The starting design is a nanobody, a single antibody domain, directed at a bacterial polymerase nucleotidyl transferase domain-containing protein. All structures and binding effects here are computed rather than measured, so they may be mistaken.

Target sequence: MPRLEKREEILEKLGELKPLLKQEYGVVKLGLFGSVAWGDNTEDSDVDILIEVQRPKFTLFDFVGLKQFLEEKLNCKVDLVMERAIKPRLRKSIFSEVIYV

Starting nanobody: QVQLQESGGGLVQPGGSLRLSCIASGRTFSINAMGWFRQVPGKERTFVSGILLDDGSSYYVNSVKGRFTISRDRAKNTVYLQMNSLKPEDTAVYYCAAEDREIWQFYWGQGTQVTVSS

Computed backbone of the complex, before any changes:
Amino acid sequence: MPRLEKREEILEKLGELKPLLKQEYGVVKLGLFGSVAWGDNTEDSDVDILIEVQRPKFTLFDFVGLKQFLEEKLNCKVDLVMERAIKPRLRKSIFSEVIYV
Amino acid sequence: QVQLQESGGGLVQPGGSLRLSCIASGRTFSINAMGWFRQVPGKERTFVSGILLDDGSSYYVNSVKGRFTISRDRAKNTVYLQMNSLKPEDTAVYYCAAEDREIWQFYWGQGTQVTVSS
């Protein structure tokens, strides 16, 4: 049976954070995918988060800082994925399952 | 290849200060940002602070804002981390990192130990 309680908690928190992420990091798309999105996670599962950023000087330091910020706010491990960094053969699979906030 | 050399770590009492330095050498033309991570044994390296080399824009994890200041000397490919009001929870190995804008990867230093203890 799908574990949807964690999914709904994460989606709510991401929705609340989205305005801040846009302002501070230039995040224009924010979504949940992977096992938490579809309810087949364990308690120790990473939360897979997809972002698209529109900011001219977004660095790898911004990326790791954002990952760390999300881990603190969500109180769980985050696997953060930038849209532009998705391997071509995985794009269709990821975009077919992502839940945007 | 890029080599990073850290210095400035040590033992200090709570409330004290340390200044870390990191010099980048080698093929540095593609390095656009540098910064610091820290690691406690048994845990992943975590972000502390970063700075853009071209304009000096800086970033901090919340737990160090107001206490740590990152700066750079662009001509020397050097960054500094001024660490004030140190707390025991700041105890870690501090690693310098440099971002290569062409390959979207960090170069890493060897690390320097910072220990905050009474």

Residues are numbered sequentially along each chain, not by an antibody scheme. The nanobody sits against a target helix carrying L60, F61 and V64, and the loop just before it. Its A33, F37, F47, A97 and F106 gather around the target's F61, while E99 and W104, in the CDR3 loop, lie against the target's T59 and L60. In CDR2, D54 and D55 form salt bridges with the target's K57. Each step below makes substitutions in the current lead, the best nanobody so far.

## Step 1: Prolines and a glycine

What does G50P+D55P+A97G do to the starting design? It is predicted to destabilize the complex, and no reliable binding arrangement emerges. D55P removes a charge paired with the target's K57, and A97G removes a methyl group resting on the target's F61. Prolines also restrict the CDR2 backbone, so any of these could contribute. The starting design remains the lead.

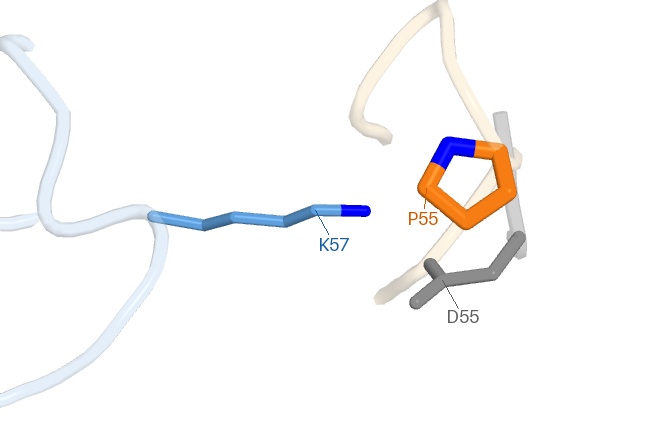
D55P near the target's K57, with the old side chain gray, the new one orange and target residues blue. Here and below, any dashes link polar atoms that lie close in one sampled model; the discussion ignores those that don't recur across predictions.

## Step 2: Across CDR2

How does G50M+L52M+Y59E fare? This combination is predicted to stabilize the complex and becomes the current lead. Where the binder's G50 only grazed the target's F61, M50 lies against both F61 and T59. M52 keeps the leucine's contact with target K57 and also reaches T59. The binder's E59 forms a salt bridge with target R55, though it sits near the like-charged D62, which the tyrosine used to touch.

The framework shifts too, with R45 gaining a backbone hydrogen bond to the target's Q68 and E44 losing its salt bridge to the target's K77. Fuller packing is a plausible benefit, but the credit belongs to the set.

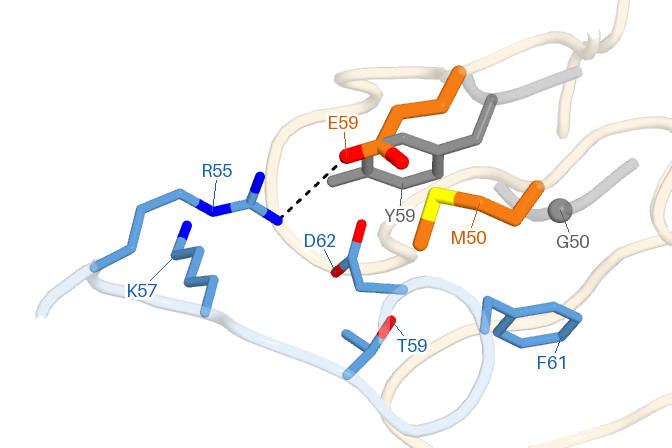
Y59E and G50M with the target's R55, K57, T59, F61 and D62.

## Step 3: Leucine in CDR1

What about G35L? It is predicted to destabilize the complex severely, leaving no dependable model of the pair. The binder's G35 just brushes the target's F61. A leucine may occupy space that the ring needs, or disturb the nanobody's own fold.

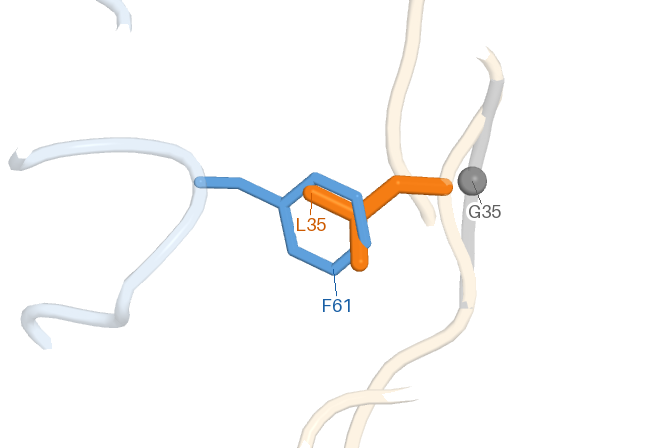
G35L laid onto the lead's pose, beside the target's F61.

## Step 4: Serine at 55

Can serine stand in for aspartate in D55S? The prediction is a strongly destabilized complex, with no trustworthy placement of the nanobody. Serine is small and polar but uncharged, so it cannot replace the salt bridge to the target's K57. Since this substitution comes alone, it suggests that the pairing matters, although aspartate may also help shape the loop.

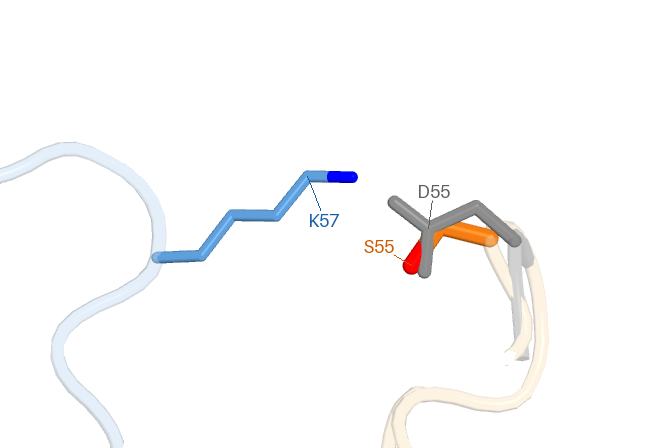
D55S laid onto the lead's pose, near the target's K57.

## Step 5: Leucine in CDR3

What happens with F106L? It is predicted to destabilize the complex and is set aside. Leucine touches the target's L60 and F61 just as phenylalanine does, so the contacts alone don't explain the result. A broad aromatic ring may simply cover this greasy patch better.

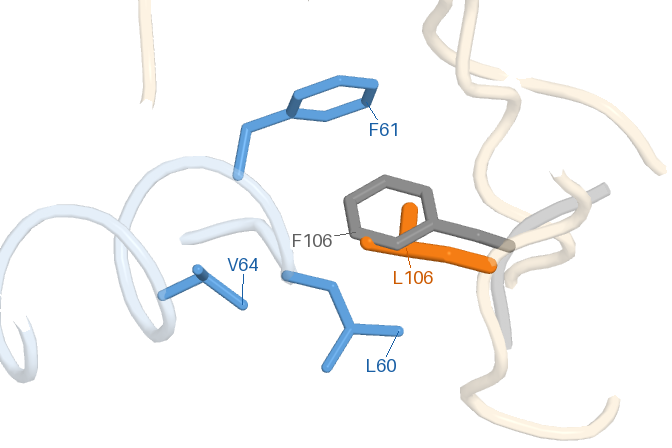
F106L with the target's L60, F61 and V64.

## Step 6: Valine and tyrosines

Where does G35V+D54Y+E59Y take the design? It is predicted to destabilize the complex greatly, and the nanobody finds no convincing position. The tyrosines remove the acids that paired with the target's K57 and R55, while valine adds a branched side chain near its F61. Step 3 makes position 35 a suspect, but these effects cannot be separated.

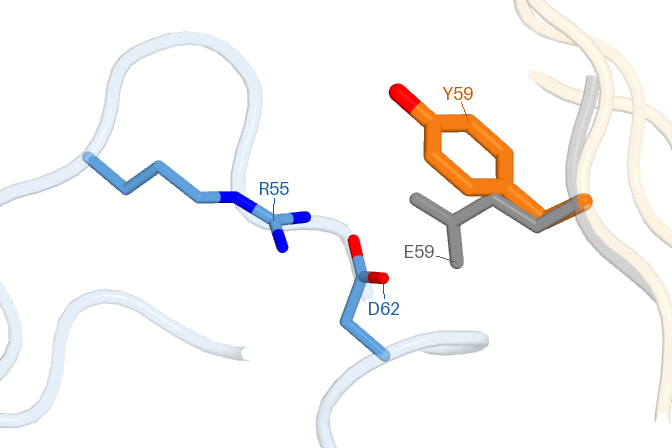
E59Y laid onto the lead's pose, with the target's R55 and D62.

## Step 7: A ring at 52

How does the complex respond to M52Y? A large destabilization is predicted. Tyrosine still lies against the target's K57 and T59. Elsewhere, the binder's F106 gains contact with target V64 and its T46 loses contact with target Q68. These changes hardly account for so big an effect, though a bulky, rigid ring may fit less easily than flexible methionine.

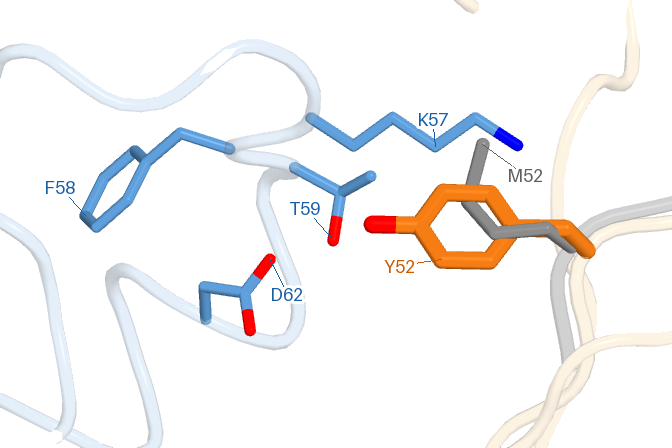
M52Y with the target's K57, F58, T59 and D62.

## Step 8: Reversing a charge

What does E59K bring? It is predicted to stabilize the complex, and this variant takes over as the current lead. The binder's glutamate paired with the target's R55 but sat close to its D62. Lysine reverses that arrangement, forming a salt bridge with D62 while lying near the like-charged R55. It also reaches another target helix, touching Y25 and hydrogen bonding to the backbone of E24. That added reach probably helps tip the balance.

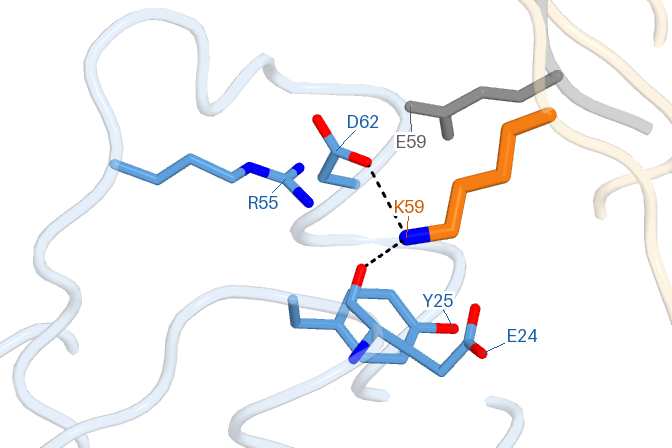
E59K with the target's E24, Y25, R55 and D62.

## Step 9: Lysine at 52

And what of M52K? This substitution is predicted to destabilize the complex sharply. The new lysine leaves the target's K57 and T59 and touches F61 instead. The binder's D55 loses its salt bridge with K57, and its R45 and T46 lose their hold on the target's Q68. A positive charge beside K57 may be repelled, unsettling the wider interface.

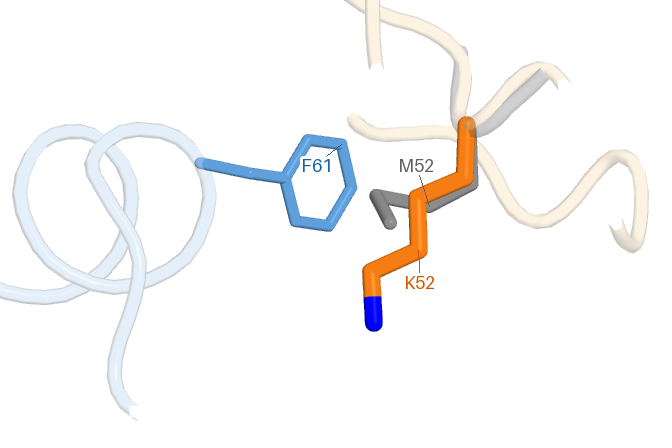
M52K near the target's F61, with the previous binder laid onto the new pose.

## Step 10: Arginine at 50

What follows from M50R? The complex is predicted to be stabilized, making this the current lead. Arginine gives up methionine's contact with the target's T59, but stays against F61 and adds a salt bridge to D62. Its long hydrocarbon stem and charged tip seem well suited to a spot where a ring adjoins an acid.

The binder's K59 loses its own salt bridge with D62, and in this design pairs with the target's E24. The binder's W104 trades contact with target F63 for F58.

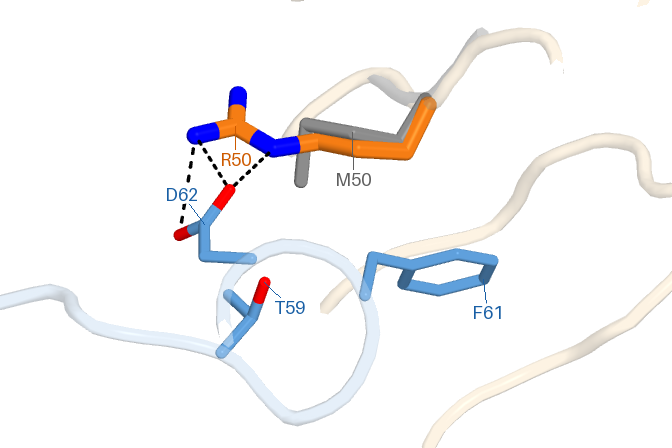
M50R with the target's T59, F61 and D62.

## Step 11: Around the target's F61

How does G35D+A97P+F106S turn out? It is predicted to destabilize the complex heavily, with no credible bound structure. All three binder positions border the target's F61. Aspartate brings charge to a hydrophobic site, proline constrains the base of CDR3, and serine removes a ring that also covered the target's L60. Each is a possible cause.

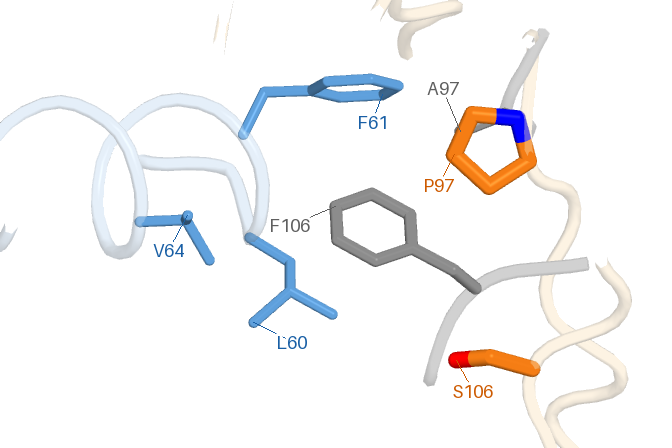
F106S and A97P laid onto the lead's pose, with the target's L60, F61 and V64.

## Step 12: Glutamate at 52

What difference does M52E make? Predicted stability is essentially unchanged, so the lead keeps M52. Glutamate stays against the target's K57 and adds a salt bridge to it, but loses T59 and comes near the negative D62. The binder's W104 also loses contact with target F58. Gains and costs appear to cancel, a reminder that a new salt bridge need not improve a design.

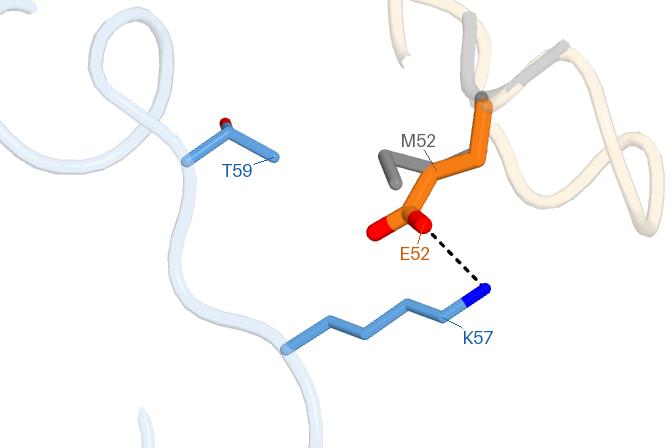
M52E with the target's K57 and T59.

## Step 13: Arginine in CDR1

What is the effect of G35R? It is predicted to destabilize the complex drastically, and no well-defined binding mode remains. Arginine suits the binder's position 50, next to the target's F61, but position 35 borders the same ring and seems to have no room for it.

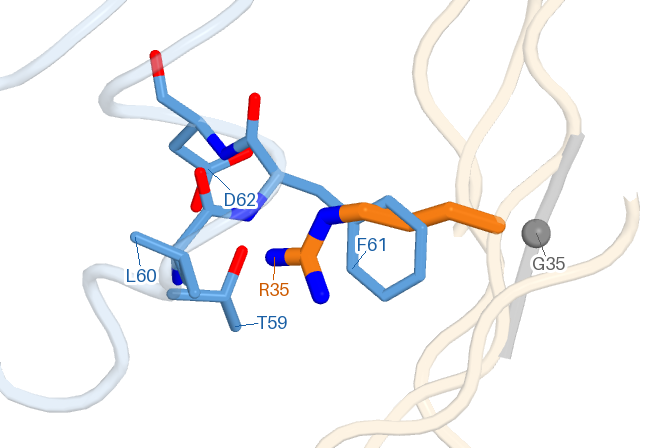
G35R laid onto the lead's pose, with the target's T59, L60, F61 and D62.

## Step 14: Proline at 98

How does A98P play out? It is predicted to destabilize the complex. The binder's alanine only skimmed the target's F61, and proline makes no consistent contact. Farther away, binder K59 loses target Y25, R45 loses its hydrogen bond to target Q68, and W104 shifts from target F58 to F63. Proline may distort the start of CDR3 and slightly reseat the nanobody.

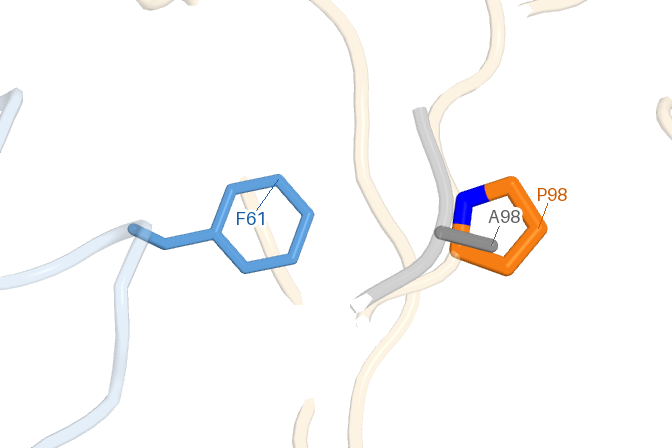
A98P near the target's F61.

## Step 15: Shorter side chains

What comes of M52D+E99D+W104F? A strong destabilization of the complex is predicted. The binder's D52 forms a salt bridge with target K57 but misses T59. Its D99 keeps the hydrogen bond to the backbone of target L60, yet also loses T59. Where tryptophan covered the target's F58, T59 and L60, F104 merely brushes L60. The binder's N32 gains contact with K57, but the lost packing probably outweighs it. No single substitution can be blamed.

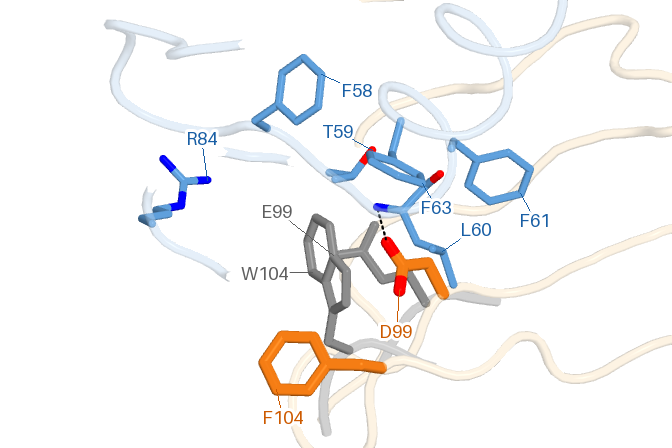
E99D and W104F with the target's F58, T59, L60, F61, F63 and R84.

## Step 16: Charges in CDR1 and CDR3

What does N32D+E99D+F106R do? Together they are predicted to destabilize the complex greatly. Binder position 32 remains only marginally in touch with target T59. D99 hydrogen bonds to the backbone of the target's L60 and F61 but loses T59. R106 keeps contact with L60 and hydrogen bonds to its backbone, while leaving F61. The extra polar bonds apparently fail to repay the lost hydrophobic cover, though the substitutions' shares are unknown.

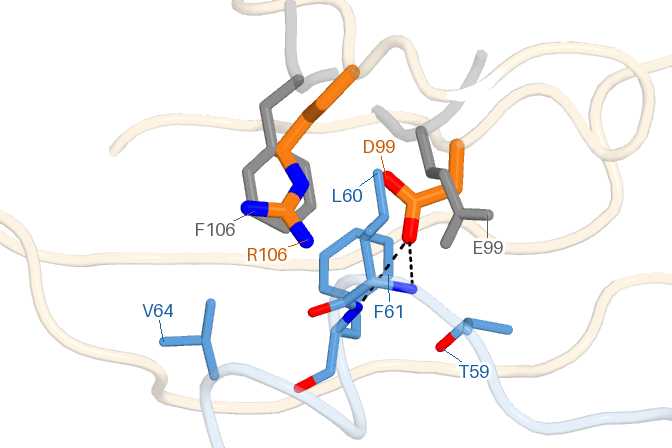
E99D and F106R with the target's T59, L60, F61 and V64.

## Step 17: Serine in CDR1

How does the small change G35S fare? It too is predicted to destabilize the complex severely, with the nanobody's placement left uncertain. Serine adds very little bulk beside the target's F61. Taken with leucine and arginine, this suggests that the position needs glycine itself, either for the space it leaves or for its backbone freedom.

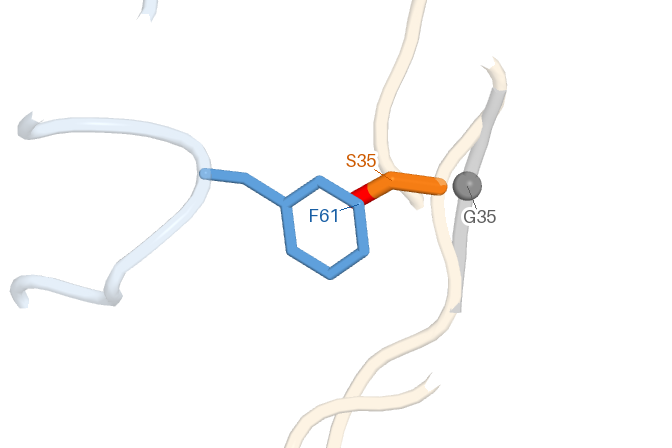
G35S laid onto the lead's pose, beside the target's F61.

## Step 18: One change in each loop

What about G35V+K59P+F106A? The combination is predicted to destabilize the complex profoundly, and yields no reliable docked structure. Proline cannot reproduce the lysine's reach to the target's E24 and Y25, and alanine offers little cover for its L60 and F61. Losing the binder's G35 might be enough on its own.

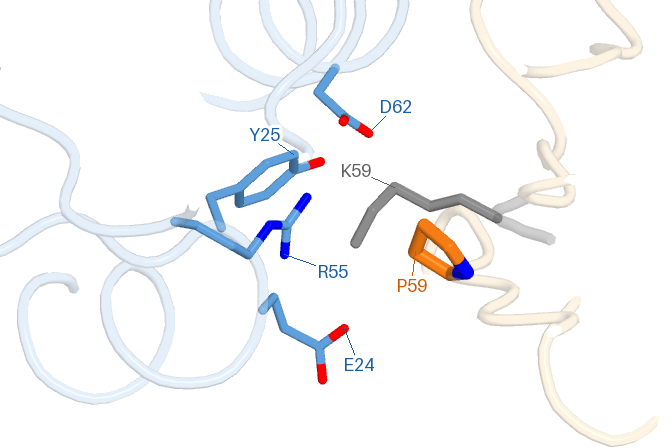
K59P with the target's E24, Y25, R55 and D62.

## What this target wants

The best design is the lead from step 10. It carries G50R+L52M+Y59K relative to the start and is predicted to form a far more stable complex, with a confidently modelled interface.

Final nanobody: QVQLQESGGGLVQPGGSLRLSCIASGRTFSINAMGWFRQVPGKERTFVSRIMLDDGSSKYVNSVKGRFTISRDRAKNTVYLQMNSLKPEDTAVYYCAAEDREIWQFYWGQGTQVTVSS

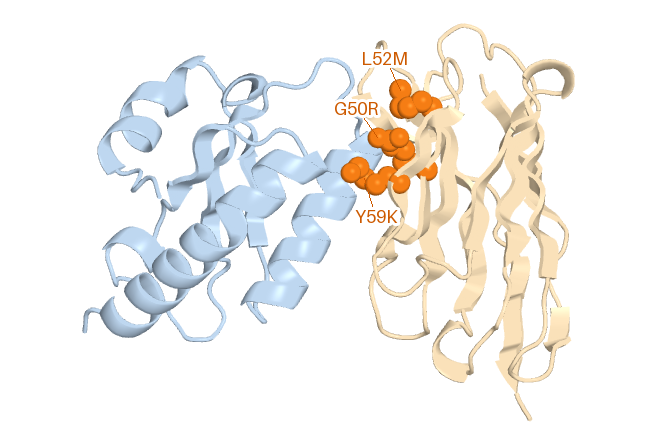
The whole final complex, with the target pale blue, the binder pale orange and the side chains that differ from the start as orange spheres.

The predictions favor a close hydrophobic fit around the target's F61, supplied by the binder's A33, F37, F47, A97 and F106, with glycine kept at 35. Phenylalanine is preferred to leucine at 106. The binder's E99 and W104 hold the target's T59 and L60, although they were only changed alongside other residues.

Around that core, the models favor long, positive side chains at binder positions 50 and 59, facing the target's D62 and E24. The target's K57 is met by the acids D54 and D55, with the clearest evidence for D55. Beside them, position 52 takes methionine or glutamate about equally well.

The predictions argue against any side chain at 35, tyrosine or lysine at 52, losing the acid at 55, proline at 98, and trading hydrophobic cover on the target's L60 and F61 for polar contacts.